# Fitting an antibody to a phage tail protein

The target is a phage tail protein from Gammaproteobacteria, possibly a single domain of it: MKIFARKGELITDLLFKQTGQDSDQLEIEFYRLNPHVRGDVFTADTNVHIPEISTVKSTQSVTRSWD

The binder starts as this antibody Fv: VH: DVQLVESGGGLVQPGGSRKLSCSASGFTFSDSEMHWVRQAPEKGLEWVAYIIGDESVAYYADTVKGRFTISRDDPKNTLFLQMTSLRSEDTAMYYCVREEFGEGPGYINFWGQGTTLTVSS VL: DIVMTQATSSVPVTPGESVSISCRSSKSLQDSNGVSYLYWFLQRPGQSPQLLIYRASIRFSGVPDRFSGSGSGTAFTLTISRLEAEDVGVYYCMQTFYDPYTFGAGTKLELK

Backbone model:
């Protein structure tokens, strides 16, 4: 899906609001789909691609490393 | 001024192949997402494919998956659609379409004049 | 795929009238921030489609203010006030929230 993101919004907050997740693999895929996005906050209003949840379900195991 | 010029249409036999081209000018081509949209005679618009800047991501309608390949040559400001295993249902006007994407409002804002493909025996 | 429904295929019109064109989606096009990802295009006879409205209600630059879009989620309306002869053609709605992008079947405005 493609959505409009506002200046000042955190990439991680946007991903969580749209997908219910914030995993390292989801973030990696986000930056791959959106080469115009740099850093961890939107510096201007912009359109972005949101990765499919199915592409990142296999990366849920990364969150287990907090233990 | 933005200009998109499609070419490469014409008459082709069922099962044949054809490569469409779209020549672009008046904008930074590498910053745009590029689309192919088609319109069959007496039918509405159908989205066919799009490609993100470096060809790493291309997406297709189910009706053309495995038969069509979208590609781009950014140094030459050119978009392509390689079509194989053509069917009569692929007969349409094919439009090259620009989407402004990234920073700013972003929108699908410019369509070429189209090139007609006819698949007929 | 998301089905976009324009229930009316053709509307005979007279210049000076106001007319409304409906579009419904099989799924909500609204994101968590309240933005609805719906376009309206006009295809005049013998021409390519041209952008009128994006994000359900925002007029594209240079589009006259007699064109207005409204609605959100699953139900959308394009309203043309004081219709002009040049406004005849086929009006398409399109969604870009889900892949693949999908169009309505179109609503043709014709002079009586």
């Amino acid at each position: 899906m493609k959505i409009f993101a506002r200046k000042g919004e955190l990439i991680t907050d946007l991903l969580f609001k749209q997908t219910g997740q914030d995993s390292d693999q989801l973030e990696i895929e986000f930056y791959r789909l959106n080469p115009h996005v740099r850093g961890d906050v939107f510096t201007a209003d912009t359109n972005v691609h949101i990765p499919e949840i199915s592409t990142v379900k296999s990366t849920q195991s990364v969150t287990r490393s907090w233990d | 001024d933005v200009q998109l010029v499609e070419s490469g249409g014409g008459l082709v036999q069922p099962g044949g192949s054809r490569k469409l081209s779209c020549s672009a000018s008046g904008f930074t081509f590498s910053d745009s997402e590029m689309h192919w949209v088609r319109q069959a005679p007496e039918k509405g618009l159908e989205w066919v494919a799009y490609i993100i800047g470096d060809e790493s991501v291309a997406y297709y309608a189910d009706t053309v998956k495995g038969r069509f390949t979208i590609s781009r040559d950014d140094p030459k400001n050119t978009l392509f659609l390689q079509m194989t295993s053509l069917r009569s249902e692929d007969t349409a006007m094919y439009y090259c379409v620009r989407e402004e994407f990234g920073e700013g409002p972003g929108y699908i804002n410019f369509w070429g004049q189209g090139t007609t493909l006819t698949v007929s025996s | 795929d998301i089905v976009m429904t324009q229930a009316t295929s053709s509307v005979p019109v007279t210049p000076g009238e106001s007319v409304s064109i409906s579009c419904r989606s099989s799924k909500s096009l609204q994101d968590s921030n309240g933005v609805s990802y719906l376009y309206w295009f006009l295809q005049r006879p013998g021409q390519s489609p041209q952008l009128l409205i994006y994000r359900a209600s925002i007029r594209f630059s240079g589009v006259p203010d007699r064109f207005s879009g409204s609605g959100s989620g699953t139900a959308f309306t394009l309203t043309i006030s004081r219709l002009e002869a040049e406004d005849v053609g086929v009006y398409y709605c399109m969604q870009t929230f889900y892949d693949p992008y999908t169009f309505g079947a179109g609503t043709k405005l014709e002079l009586k």

Every structure and binding verdict here comes from computation, with no experiment behind it. Binder residues carry H: or L: for heavy or light chain, and unprefixed residues, such as H49 or L33, belong to the target. Numbering runs sequentially along each chain.

## The site

The light chain starts out against the target's first strand, M1 to F4, and reaches helix residues K17 and Q18. H:E33 and H:E99 form salt bridges with K2, while CDR-H3 runs along D45 to H49. Each variant is built on the best design so far, called the parent.

## CDR-H3 and the light-chain loops

Problem: Is H:F101->Y likely to make the binder stickier?

Solution: No, likely unchanged, so the parent stays. Phenylalanine lies against K2, H36 and N47 to H49, while tyrosine keeps only H36. A new bond from the H:G106 backbone to N47 may help offset the losses.

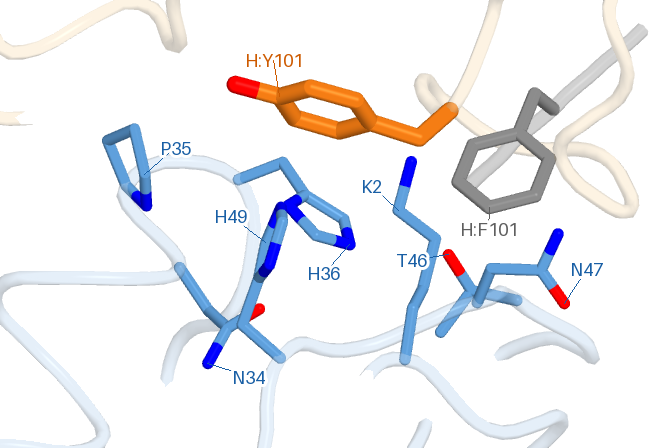
H:F101->Y near K2, H36, N47 and H49, with the old side chain gray, the new one orange and target residues blue. These views use one predicted model apiece and draw its polar contacts as dashes; some don't hold up in repeat predictions, and the text doesn't count them.

Problem: Quick question: do H:S56->G and L:D31->R improve predicted binding?

Solution: No, predicted binding is worse, and the model cannot place the binder reliably. H:S56 has no lasting contact in the parent, and L:D31 only grazes I3, F4 and Q18. A long, positive arginine may fit poorly there, though neither mutation is tested alone.

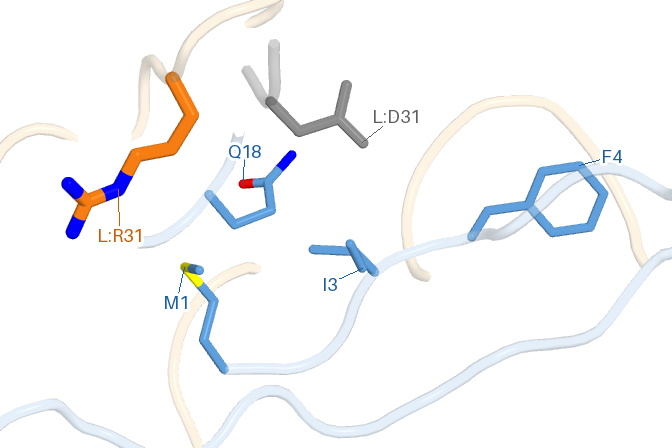
L:D31->R with target M1, I3, F4 and Q18.

Problem: With L:S32->V, L:Y37->F and L:F97->I, would predicted binding be weaker or stronger than the parent's?

Solution: Stronger, most likely, and this variant becomes the parent. L:V32 trades serine's hydrogen bond with Q18 for packing against I3 and K17. L:F37 gives up tyrosine's bond to the F4 backbone but adds K2 to its packing, and L:D31 now bonds to that backbone. L:I97 keeps M1, leaves I3 and pairs backbones with K2. Together they plausibly seat the first strand better.

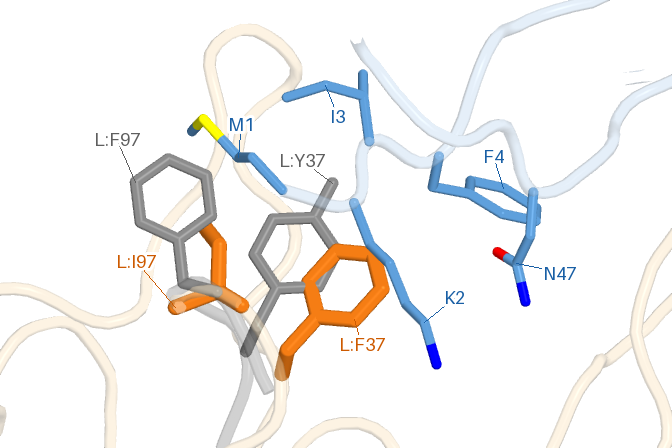
L:Y37->F and L:F97->I with target M1 to F4 and N47.

Problem: Are H:F101->Y and L:N33->A likely to make the binder stickier?

Solution: No, likely less sticky. The pose shifts, and the tyrosine leaves H49 for K2, H36 and N47. Alanine bonds to R6 through its backbone but cannot replace asparagine's hydrogen bonds to F4, E9 and K17. The tyrosine was neutral earlier, so suspicion falls on the alanine.

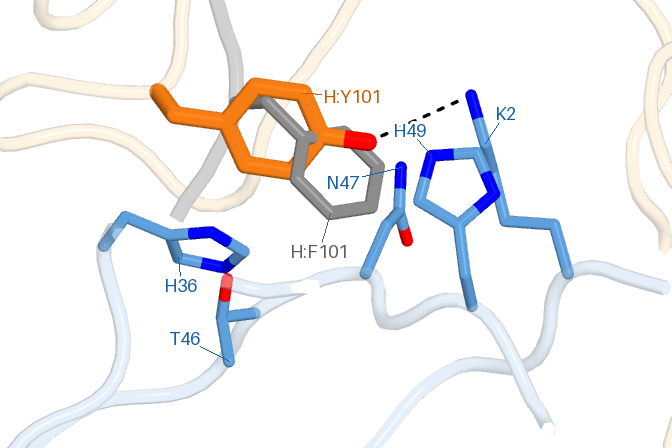
H:F101->Y near K2, H36, N47 and H49, with the old binder laid onto the new pose.

Problem: Does H:F101->E improve predicted binding?

Solution: No, predicted binding is far worse, with no dependable pose. The ring that rested on H49 gives way to a carboxylate. Since tyrosine is tolerated, this spot seems to favor an aromatic group over a negative charge.

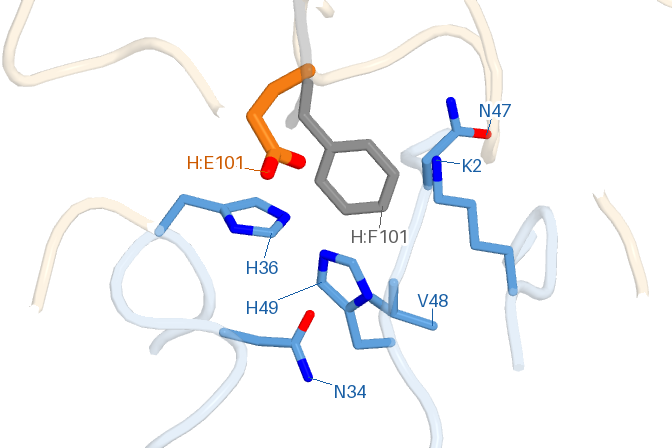
H:F101->E near K2, H36 and H49, with the variant laid onto the parent's pose.

## Around the target's first strand

Problem: Would H:D54->Q, L:F37->Y and L:Y98->N make predicted binding weaker or stronger?

Solution: Weaker, most likely. H:Q54 loses the salt bridge to R32, and L:N98 loses the ring's contact with M1. L:Y37 regains its bond to the F4 backbone as L:D31 loses its own, suggesting that they compete. Any of these could contribute.

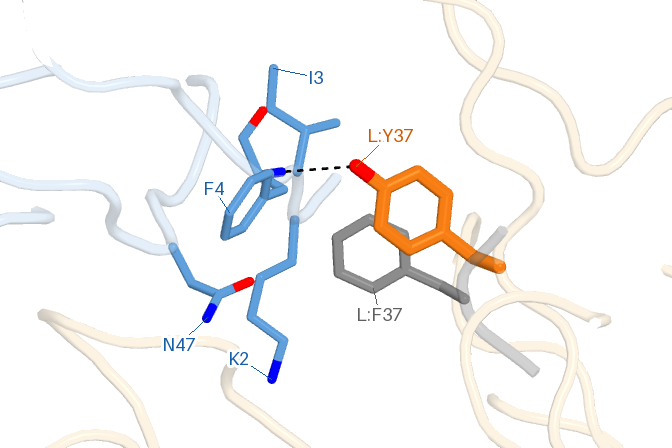
L:F37->Y with target K2, I3, F4 and N47.

Problem: Are L:D31->I and L:N33->Y likely to make the binder stickier?

Solution: No, likely far less sticky, and no reliable pose emerges. Both original residues hydrogen-bond to the F4 backbone, and L:N33 also reaches E9 and K17. Bulkier, greasier replacements probably cannot reproduce this compact polar network.

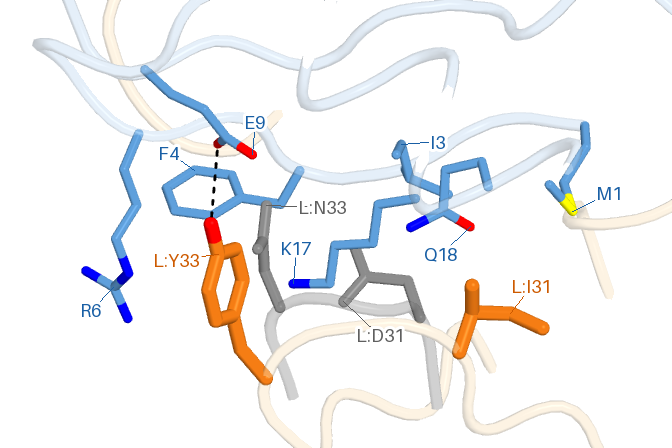
L:D31->I and L:N33->Y with target I3, F4, E9 and K17.

Problem: Do L:D31->H and L:V35->L improve modelled binding?

Solution: No, predicted binding falls sharply and the placement is uncertain. In the parent, L:D31 sits against I3 and bonds to F4, while L:V35 leans on F4. Enlarging both may crowd the strand.

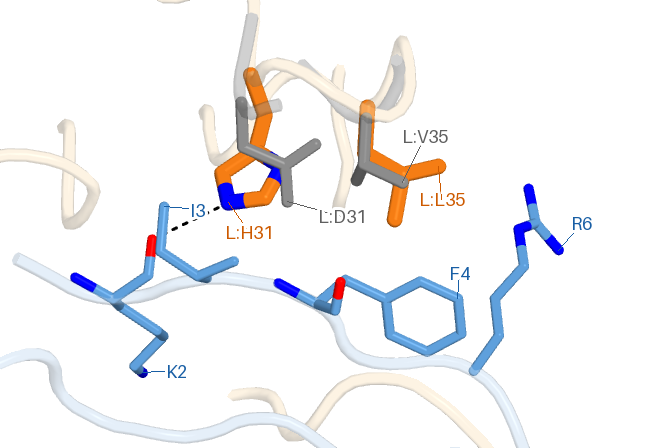
L:D31->H and L:V35->L with target K2, I3, F4 and R6.

Problem: Is the variant with H:G106->L and L:I97->D expected to bind more weakly or more strongly than the parent?

Solution: More weakly, most likely. Leucine touches N47 but loses glycine's backbone bond to it, and neighboring CDR-H3 bonds to T46 and N47 disappear. Aspartate keeps the backbone pairing with K2 but abandons M1, whose greasy side chain is a poor partner for a charge.

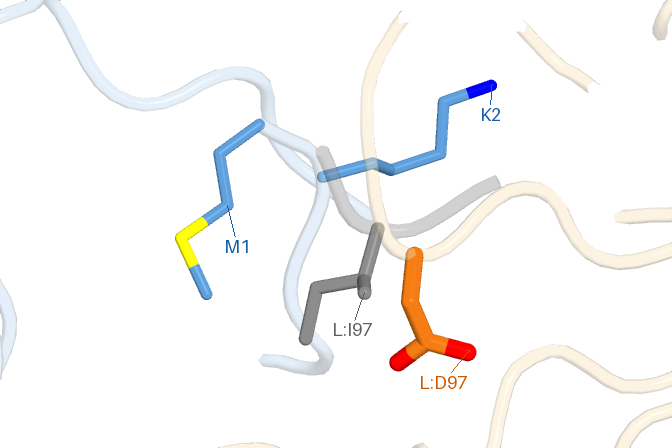
L:I97->D with target M1 and K2.

## CDR-H2 and the light-chain contacts

Problem: Are H:V57->Y and L:L29->I likely to make the binder stickier?

Solution: Yes, likely stickier, and both carry forward. Tyrosine meets target L33 as valine does, but offers a broader surface, and H:S56 gains a bond to the R32 backbone. Neither residue at L:29 holds a contact, making tyrosine the likelier, though unproven, contributor.

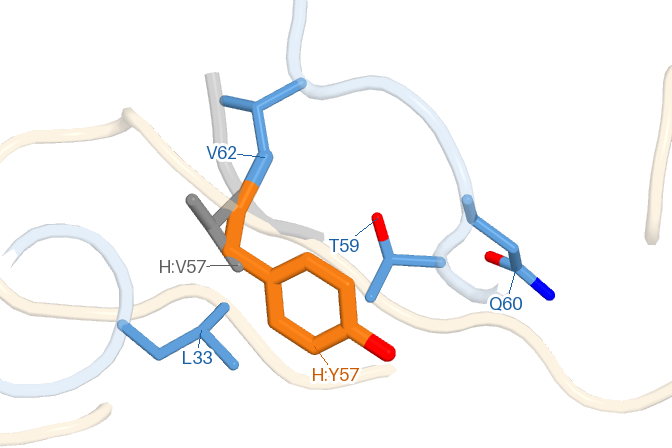
H:V57->Y near target L33, T59, Q60 and V62, with the old binder laid onto the new pose.

Problem: Do H:I52->L and H:G106->K improve computed binding?

Solution: No, predicted binding is worse. H:L52 keeps L33 and swaps P35 for H49, while H:E33 stops packing against H49. Lysine retains the backbone bond to N47 and adds contact with T46 and N47. These contacts do not readily explain the drop.

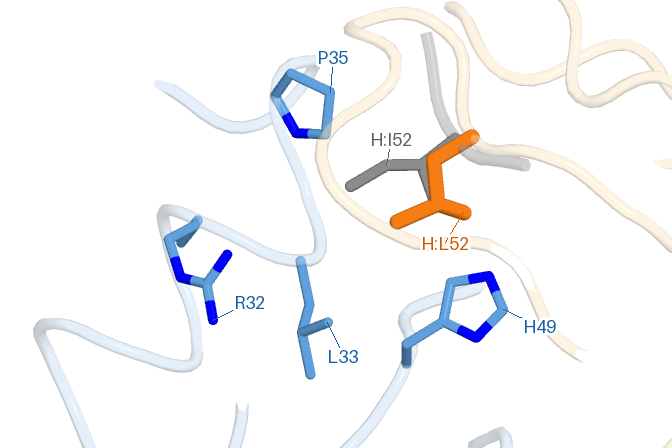
H:I52->L with target R32, L33, P35 and H49.

Problem: With H:E55->Y and L:V32->W, would predicted binding be weaker or stronger?

Solution: Much weaker, most likely. H:55 stays out of contact. Tryptophan adds L14 and Q18 to valine's I3 and K17, but L:N33 loses its bond to K17. The large ring may disturb its neighbor, so more contact need not mean a better fit.

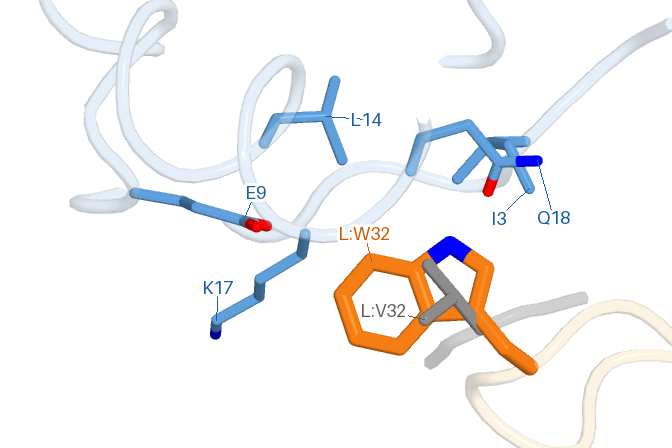
L:V32->W with target I3, L14, K17 and Q18.

Problem: Is L:I97->H likely to make the binder stickier?

Solution: Yes, likely stickier, giving a new parent. Histidine preserves the M1 packing and K2 backbone pairing, and its side chain also bonds to the K2 backbone. L:D99 picks up the M1 backbone. A ring that both packs and hydrogen-bonds seems well suited to this strand edge.

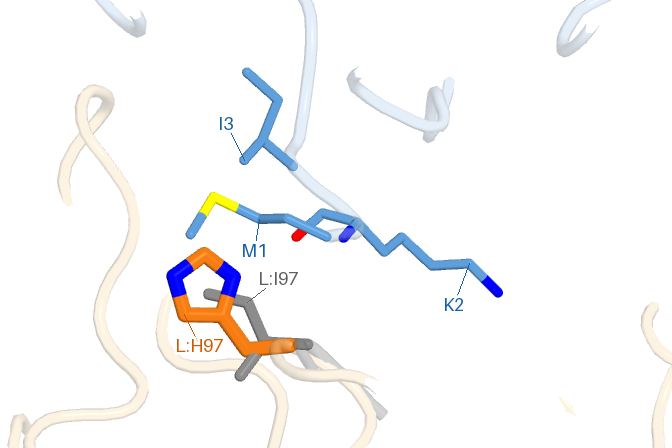
L:I97->H with target M1, K2 and I3.

Problem: Do H:G53->N, H:Y57->K and L:V32->P improve modelled binding?

Solution: No, predicted binding is far worse. H:53 still only brushes P35. Lysine touches L33 but lacks tyrosine's flat face, and proline contacts Q18 instead of K17. Proline may also bend CDR-L1, but the effects cannot be separated.

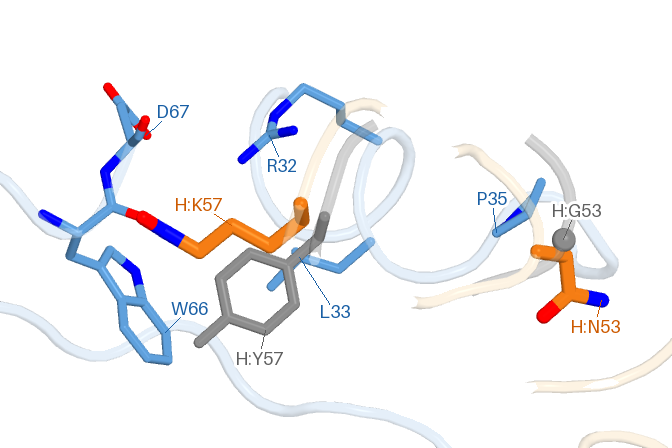
H:Y57->K and H:G53->N with target R32, L33 and P35.

## Acidic and aromatic positions across both chains

Problem: Would L:D31->L and L:D99->N make predicted binding weaker or stronger?

Solution: Much weaker, most likely, with no trustworthy pose. The parent's aspartates bond to the backbones of F4 and M1, respectively. Leucine's side chain cannot hydrogen-bond, and asparagine drops the charge. Every L:D31 replacement has unsettled the pose, though always alongside another mutation.

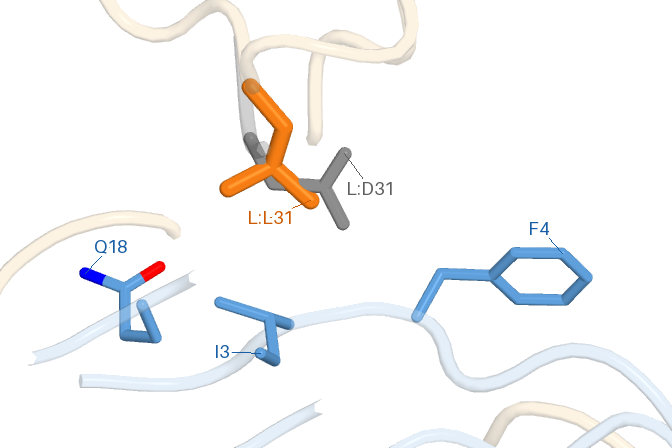
L:D31->L near I3, F4 and Q18, with the variant laid onto the parent's pose.

Problem: Are H:D54->S and H:E100->D likely to make the binder stickier?

Solution: Yes, likely stickier, and both are kept. In this parent H:D54 rests on P35 without its earlier salt bridge, and serine only skims R32 and P35. H:100 stays out of contact. The benefit may be indirect: H:Y50 gains a bond to H49, and H:S56 now packs against R32, though it loses its bond to that residue's backbone.

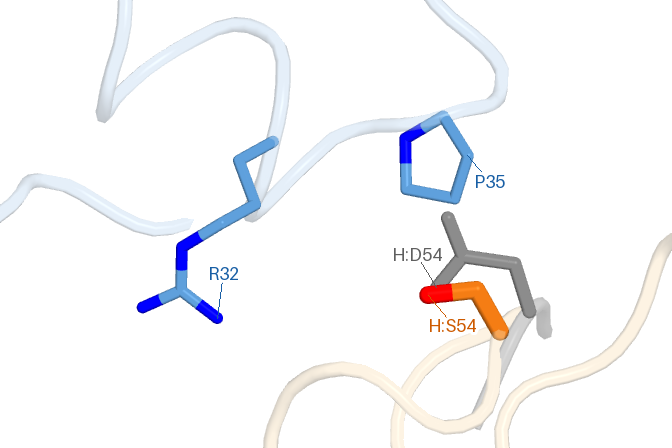
H:D54->S with target R32 and P35.

Problem: Do H:Y50->F and H:E99->K improve computed binding?

Solution: No, predicted binding is far worse. Phenylalanine still meets H49 but has no hydroxyl to bond with it. Lysine replaces the K2 salt bridge with a nearby like charge, and that repulsion is plausibly the larger cost.

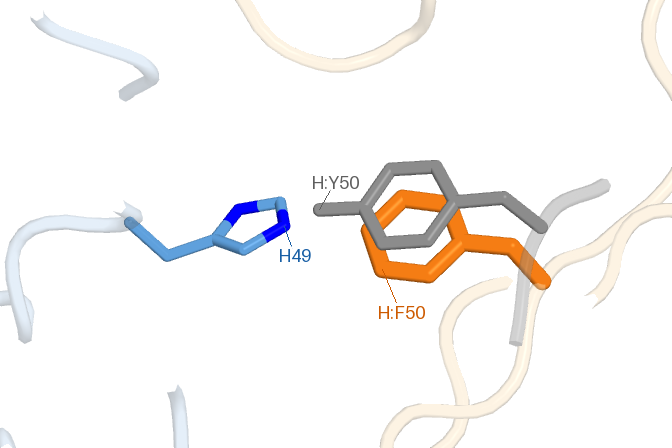
H:Y50->F with target H49.

Problem: With H:Y57->F and L:F37->Y, would predicted binding be weaker or stronger than the parent's?

Solution: Much weaker, most likely. H:F57 keeps L33, but H:S56 loses R32 and H:Y50 loses its bond to H49. L:Y37 bonds to the F4 backbone while giving up K2 and N47. Both variants restoring this tyrosine fare worse, hinting that packing matters more here than a hydroxyl.

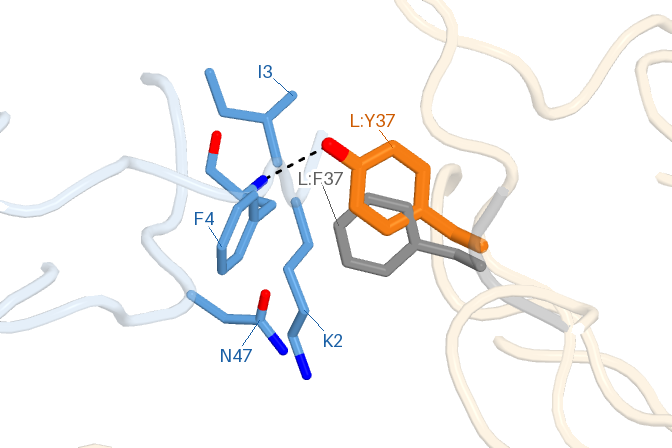
L:F37->Y with target K2, I3, F4 and N47.

## The whole interface

The best design carries H:D54->S, H:V57->Y, H:E100->D, L:L29->I, L:S32->V, L:Y37->F and L:F97->H. Its interface is modelled with confidence, and it is predicted to bind far better than the start.

Its sequence is: VH: DVQLVESGGGLVQPGGSRKLSCSASGFTFSDSEMHWVRQAPEKGLEWVAYIIGSESYAYYADTVKGRFTISRDDPKNTLFLQMTSLRSEDTAMYYCVREDFGEGPGYINFWGQGTTLTVSS VL: DIVMTQATSSVPVTPGESVSISCRSSKSIQDVNGVSFLYWFLQRPGQSPQLLIYRASIRFSGVPDRFSGSGSGTAFTLTISRLEAEDVGVYYCMQTHYDPYTFGAGTKLELK

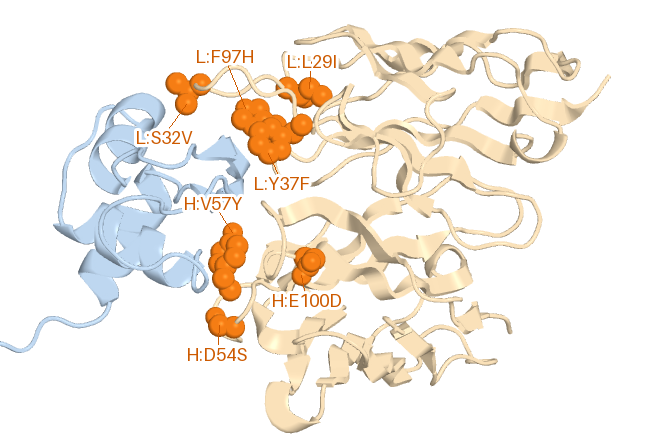
The final complex, with the target pale blue, the binder pale orange and side chains that differ from the start as orange spheres.

## What this target wants

The predictions favor a close fit along M1 to F4. Acidic H:E33 and H:E99 pair with K2, while L:H97 and L:D99 bond to the strand's backbone. Small polar L:D31 and L:N33 hold the F4 backbone, phenylalanine at L:37 packs along the strand, and a modest valine at L:32 meets K17.

Across the rest of the site, they favor an aromatic H:101 near H36 and N47, glycine at H:106, and tyrosines at H:50 and H:57 against H49 and L33.

They disfavor a positive charge at H:99, a negative one at H:101 or L:97, and extra bulk from L:31 to L:35. Only the changes at H:101 and L:I97->H are tested alone, so the other preferences remain inferences from combined mutations.